# Mutating a minibinder against a PE domain protein

The target is a PE domain-containing protein from Actinomycetota.

Target sequence: MADLTVSPESLRAAGRQFGQLADRLNTEWTSFASQVQAMGDIFGDDMVGGLIGASHEGAMEVAGQSYQSVIRAYGSYADGLSAMADRYDETEQGHVDTFSKIYP

Starting minibinder: SEDIKLFKKKSEYYKDKFEDFKEDPDVSNEDKLEVLMEFAEDNLEFAKLAKKKLEEDDDDDDDIEDTEKIINFYEGLKKIIKKLLQ

Here is the predicted structure of the unmutated complex.
């Protein structure tokens, strides 16, 4: 285990974990946003009024921006780790052959 | 009432705050989420007081149902915010 702290497999596993986190967050946001849409226009008429309704709409936009930002970051981490694993595959075959001759 | 006036002032503050967040790329997600949590908590407190008042006055069932939907929205918003703040 200690000798494989940086390996293509470990990089791809970390990349998959970030991809799964991004997918989970996207699902959670989409589900919440759908629930809010299903409530209809209850904020504009009664206790929330026009100004109160505007603050609610702003909150939804900012919350969406925050979720989108984290989703993008996790997706970028996943892509970067996959690319790094690919570069290690291209180089590791040569290094593995060298290490096998030195450290059998 | 005075409670409604205070709540309208808070709502304008949050509306302006969220408009600033949408236009300012330097505001961190953590800062946005903290203000969103304060927003959700303030609105949840107000909605619960409004529901209690409507129930005490034996008011229209439709108004009580609308208030319950508002409570559910802010409880859901808190859950969404907490997911990212962990």
């Amino acid at each position: 285990m200690a000798d494989l702290t940086v390996s293509p497999e470990s990089l791809r596993a970390a990349g998959r974990q970030f991809g799964q986190l991004a997918d989970r967050l996207n699902t959670e946001w989409t589900s919440f946003a759908s629930q809010v849409q299903a409530m209809g226009d209850i904020f504009g008429d009664d206790m929330v009024g026009g100004l109160i309704g505007a603050s609610h709409e702003g909150a939804m936009e900012v919350a969406g921006q925050s979720y989108q930002s984290v989703i993008r970051a996790y997706g970028s981490y996943a892509d970067g780790l996959s690319a790094m694993a690919d570069r290690y595959d291209e180089t590791e075959q040569g290094h593995v052959d060298t290490f096998s001759k030195i450290y059998p | 009432s005075e409670d409604i006036k205070l709540f309208k002032k808070k709502s304008e503050y949050y509306k302006d705050k969220f408009e600033d967040f949408k236009e300012d790329p330097d505001v961190s997600n953590e800062d946005k989420l903290e203000v969103l949590m304060e927003f959700a908590e303030d609105n949840l407190e107000f909605a619960k007081l409004a529901k209690k008042k409507l129930e005490e006055d034996d008011d229209d069932d439709d108004d009580i149902e609308d208030t319950e939907k508002i409570i559910n929205f802010y409880e859901g918003l808190k859950k969404i915010i907490k997911k990212l703040l962990q």

All structures and outcomes here are computed predictions, and none has been checked by experiment.

## D66E+K69V

What happens when an acid on the binder's helix 3 grows longer and a nearby lysine becomes valine? Predicted affinity is lower, so the starting design remains the parent. There, Asp66 sits near the like-charged target Asp46, and Lys69 rests on target Ile42. Glutamate keeps that negative charge, but the mutant cannot be placed reliably enough to assign a cause.

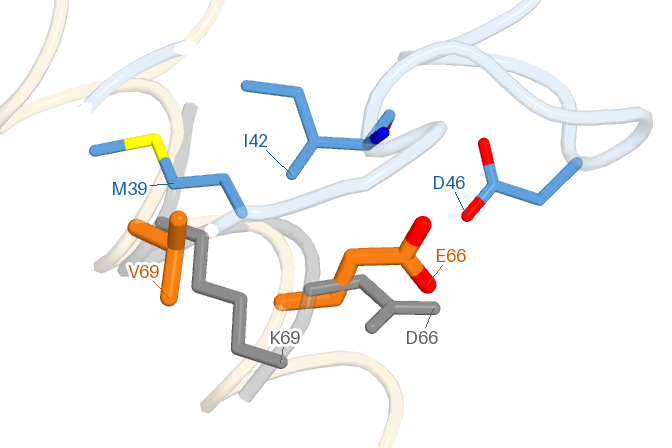
D66E+K69V, with old side chains in gray, new ones in orange, and target Met39, Ile42 and Asp46 in blue. The close-ups each come from a single predicted structure, whose polar contacts are dashed; the text counts only contacts that most of the models share.

## D66N+L77F

What about a neutral amide at 66 and an aromatic ring at 77? This design comes out ahead in the prediction and becomes the parent. Asn66 hydrogen-bonds to target Asp46 and the backbone of target Ile42. Where Leu77 reached only target Phe32, Phe77 adds Ala59, Met60 and Ala63. Relieved repulsion and fuller packing may both contribute.

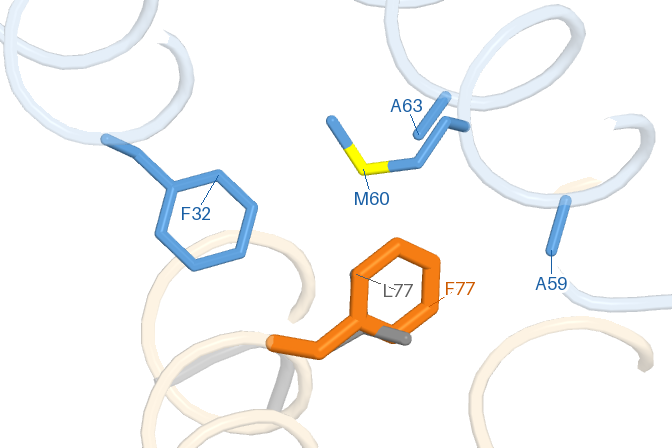
L77F beside target Phe32, Ala59, Met60 and Ala63.

## N29S+K83E

How does a shorter polar residue on helix 2 fare alongside a charge reversal on helix 3? Predicted affinity is far lower. The parent's Asn29 hydrogen-bonds to target Ser66 and Ser69, and its Lys83 forms a salt bridge with target Glu28. Glu83 would plausibly repel that acid, though no dependable pose shows it.

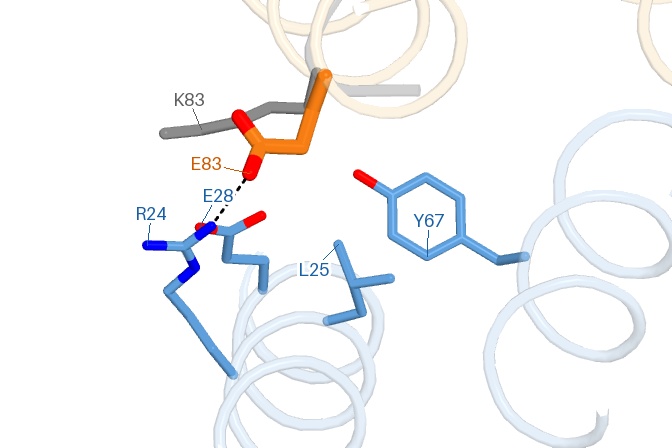
K83E near target Arg24, Leu25, Glu28 and Tyr67.

## K15Q+I80N

What do amides at 15 and 80 do? They put the design behind in the prediction. On helix 1, position 15 trades target Ser55 for Ala54. Ile80 lay against target Glu28, Phe32 and Tyr67, which Asn80 only grazes; a small polar group probably suits those rings poorly.

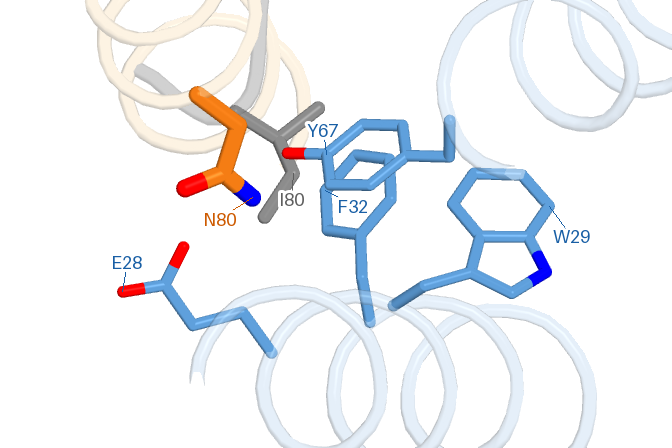
I80N with target Glu28, Trp29, Phe32 and Tyr67.

## S11Q

Does a longer polar side chain on helix 1 matter? Predicted affinity is higher, and S11Q is carried forward. Ser11 hydrogen-bonded to the backbone of target Leu51. Gln11 instead bonds to target Ser55 and leans on target Ile52, suggesting that its reach lets it combine polar contact with packing.

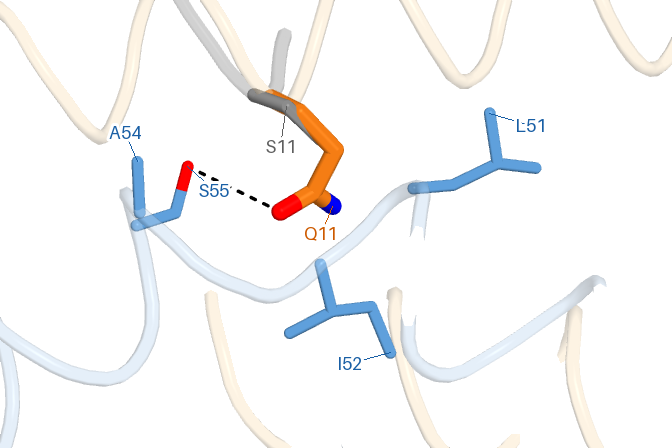
S11Q beside target Leu51, Ile52, Ala54 and Ser55.

## L33V+F73L

What if the hydrophobic residues at 33 and 73 shrink? The design comes out far behind in the prediction. Val33 loses a faint contact with target Ser66. Leu73 keeps target Phe32 and Met39 and adds Gln35, but gives up Val36, Phe43, His56 and Met60. The binder also shifts, breaking Gln11's hydrogen bond to target Ser55. Either mutation could be responsible.

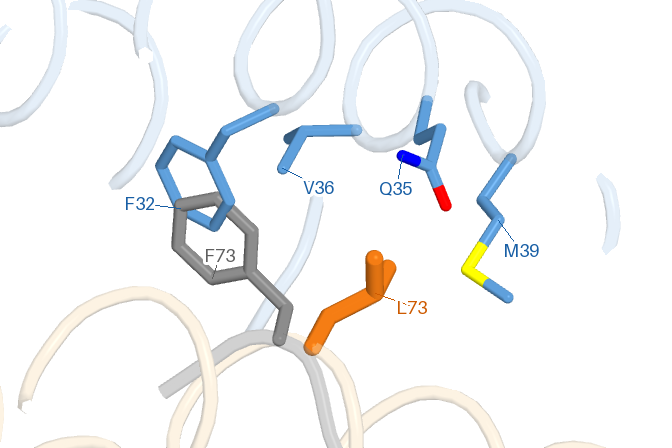
F73L, with the old binder overlaid on the new pose, near target Phe32, Gln35, Val36 and Met39.

## I70L+L84Y

How does helix 3 respond to leucine at 70 and tyrosine at 84? Predicted affinity is much lower. The parent's Ile70 touches target Ile42, Phe43 and Val48, while its Leu84 nestles among target Leu25, Ser66, Tyr67 and Val70. Tyrosine may be too bulky there, but without a trustworthy pose that is a guess.

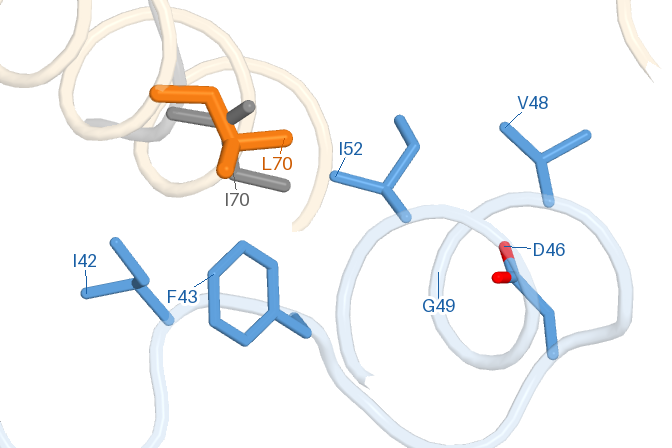
I70L among target Ile42, Phe43, Val48 and Ile52.

## I70M+F73V

And methionine at 70 with valine at 73? The pair comes out ahead in the prediction, giving a new parent. Met70 keeps target Ile42 and Phe43 but loses Val48, and Val73 retains only target Val36 and Met39. Elsewhere, binder Gln11 gains target Leu51 and binder Phe46 gains target Ile52, while other contacts lapse. These exchanges do not clearly explain the gain, but position 73 evidently can do without a ring.

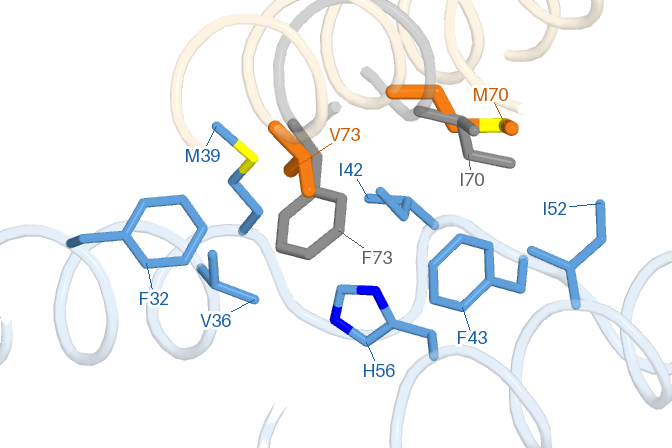
I70M+F73V with target Val36, Met39, Ile42, Phe43 and their neighbors.

## N29A+K83L

What if positions 29 and 83 both turn nonpolar? Predicted affinity is about the same, and the parent stays. Ala29 loses the hydrogen bond to target Ser66, while Leu83 gives up the salt bridge but lies against target Leu25 and Glu28. Neither polar link seems essential, although the new packing may be compensating.

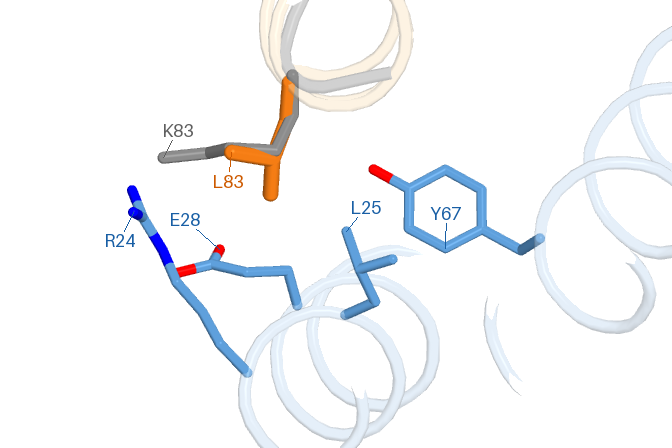
K83L near target Arg24, Leu25, Glu28 and Tyr67.

## L36V+K83A

What comes of trimming positions 36 and 83? The design falls behind in the prediction. On helix 2, Leu36 spanned target Ala59, Val62 and Ala63, whereas Val36 reaches only Val62. Ala83 loses the salt bridge to target Glu28 and offers little packing in return. Both replacements may simply be too short.

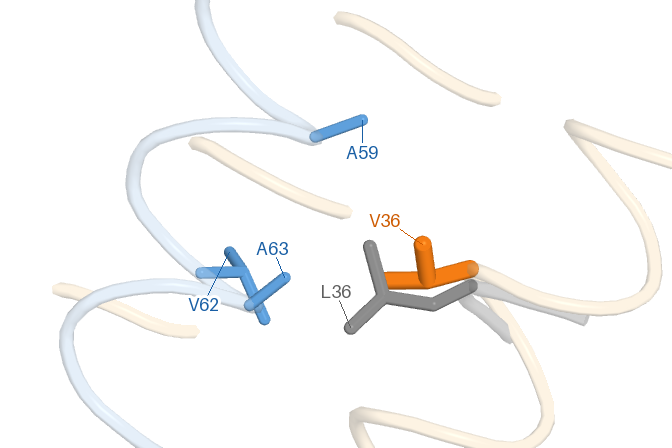
L36V facing target Ala59, Val62 and Ala63.

## L84D

How does an acid fare at 84? Predicted affinity is far lower. Asp84 forms a salt bridge with target Arg24 and a hydrogen bond with target Tyr67, but it loses target Ser66 and Val70 and approaches target Glu28 as the binder shifts. The new polar bonds apparently cannot repay lost hydrophobic packing and a nearby like charge.

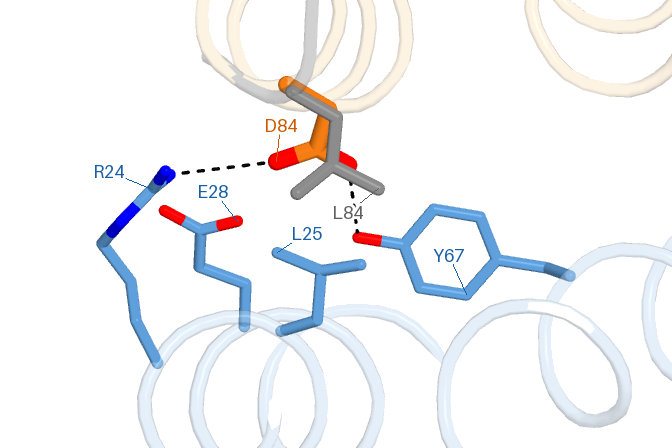
L84D, with the old binder overlaid on the new pose, beside target Arg24, Leu25, Glu28 and Tyr67.

## F18K

What if lysine replaces the ring at 18 on helix 1? This design lands far behind in the prediction. Phe18 covered target Gly58, Ala59 and Val62, but Lys18 meets only Gly58, and binder Lys22 loses its salt bridge to target Glu61. Glycine and alanine likely leave a shallow hollow that a broad ring fills well.

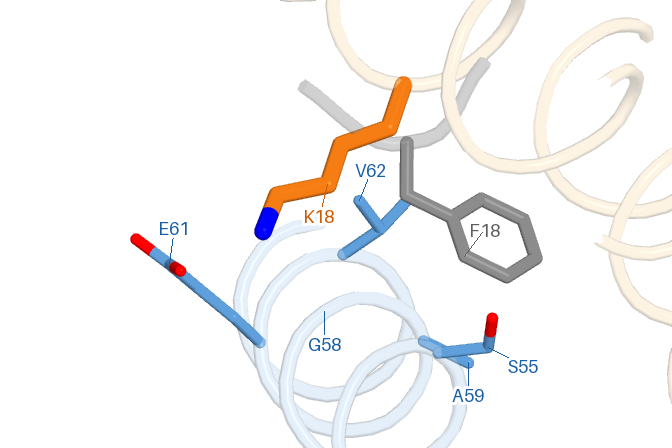
F18K over target Gly58, Ala59, Glu61 and Val62.

## K32F+L84I

Does a ring at 32, paired with leucine's isomer at 84, change much? Yes, predicted affinity is far lower. Both positions keep their target partners: Val62 for 32, and Leu25, Ser66, Tyr67 and Val70 for 84. Binder Asn29 loses its hydrogen bond to target Ser66, but that also happened in N29A+K83L, so the contacts leave this drop unexplained.

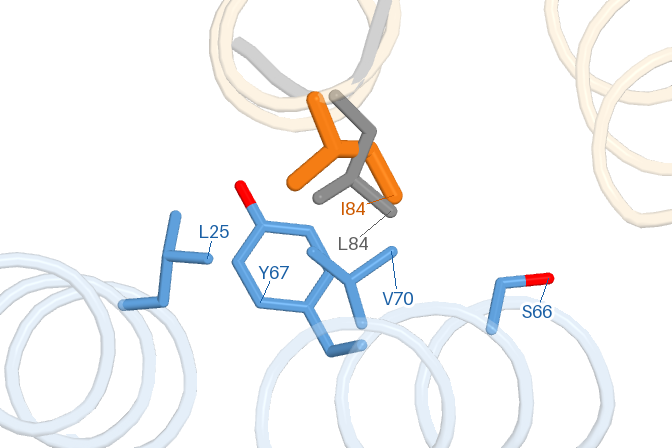
L84I among target Leu25, Ser66, Tyr67 and Val70.

## F77K+L84M

Where do lysine at 77 and methionine at 84 leave the design? It comes out far behind in the prediction, with no reliable placement on the target. Lysine would bring a charge to the nonpolar patch of target Phe32, Ala59, Met60 and Ala63 that Phe77 covers. That is a likely cost, though Met84 may share the blame.

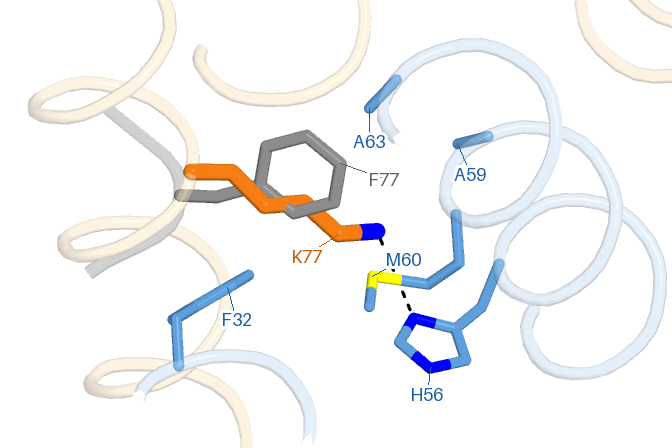
F77K with target Phe32, His56, Ala59, Met60 and Ala63.

## F18N+F77L

What if position 18 becomes asparagine and 77 returns to leucine? Predicted affinity is much lower. Asn18 keeps target Gly58 and Val62 but loses Ala59, and Leu77 again reaches only target Phe32. Both rings had covered target Ala59, so burying that area may matter.

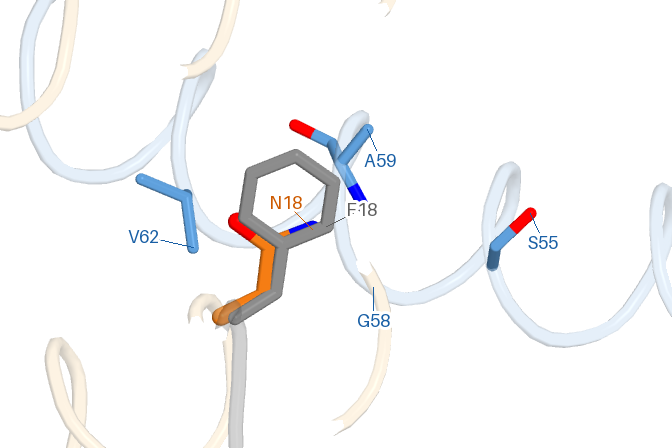
F18N over target Ser55, Gly58, Ala59 and Val62.

## G76L

What does giving position 76 on helix 3 a side chain do? Predicted affinity is essentially unchanged, so the parent is kept. Gly76 hardly reached target Phe32, whereas Leu76 rests on it and on target Gln35. Binder Phe46 meanwhile loses target Ile52, which may offset the added contact.

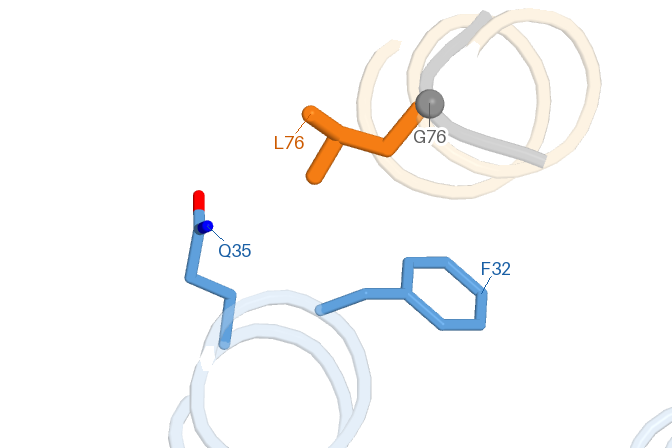
G76L beside target Phe32 and Gln35.

## S11Q+D66N+I70M+F73V+L77F

The best design carries these five mutations. Its modelled interface is confident, and its predicted affinity is far higher than the starting design's.

Final sequence: SEDIKLFKKKQEYYKDKFEDFKEDPDVSNEDKLEVLMEFAEDNLEFAKLAKKKLEEDDDDDDDIENTEKMINVYEGFKKIIKKLLQ

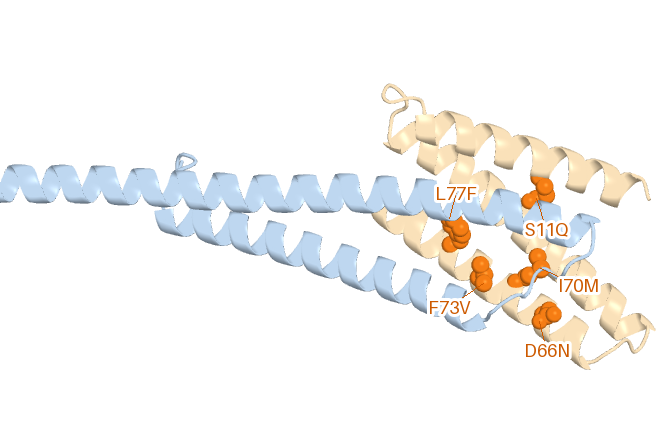
The whole final complex, with the target in pale blue, the binder in pale orange and the mutated side chains as orange spheres.

The predictions favor a binder that covers the target's nonpolar helical face. Phenylalanines at binder positions 18 and 77, with leucine at 36, surround target Ala59. Binder Ile80 and Leu84 extend that cover to target Tyr67. Every design that replaces Leu84 falls far behind in the prediction, although only L84D tests the position alone.

Around this core, the predictions favor glutamine at 11 to reach target Ser55, and neutral asparagine at 66 beside target Asp46, the latter introduced only together with Phe77. Methionine at 70 and valine at 73 are favored as a pair. Position 83 appears to suit a longer side chain, either lysine or leucine, next to target Glu28.

They argue against charged or small polar residues at the core positions, an acid facing target Glu28, and trading hydrophobic packing for a new salt bridge.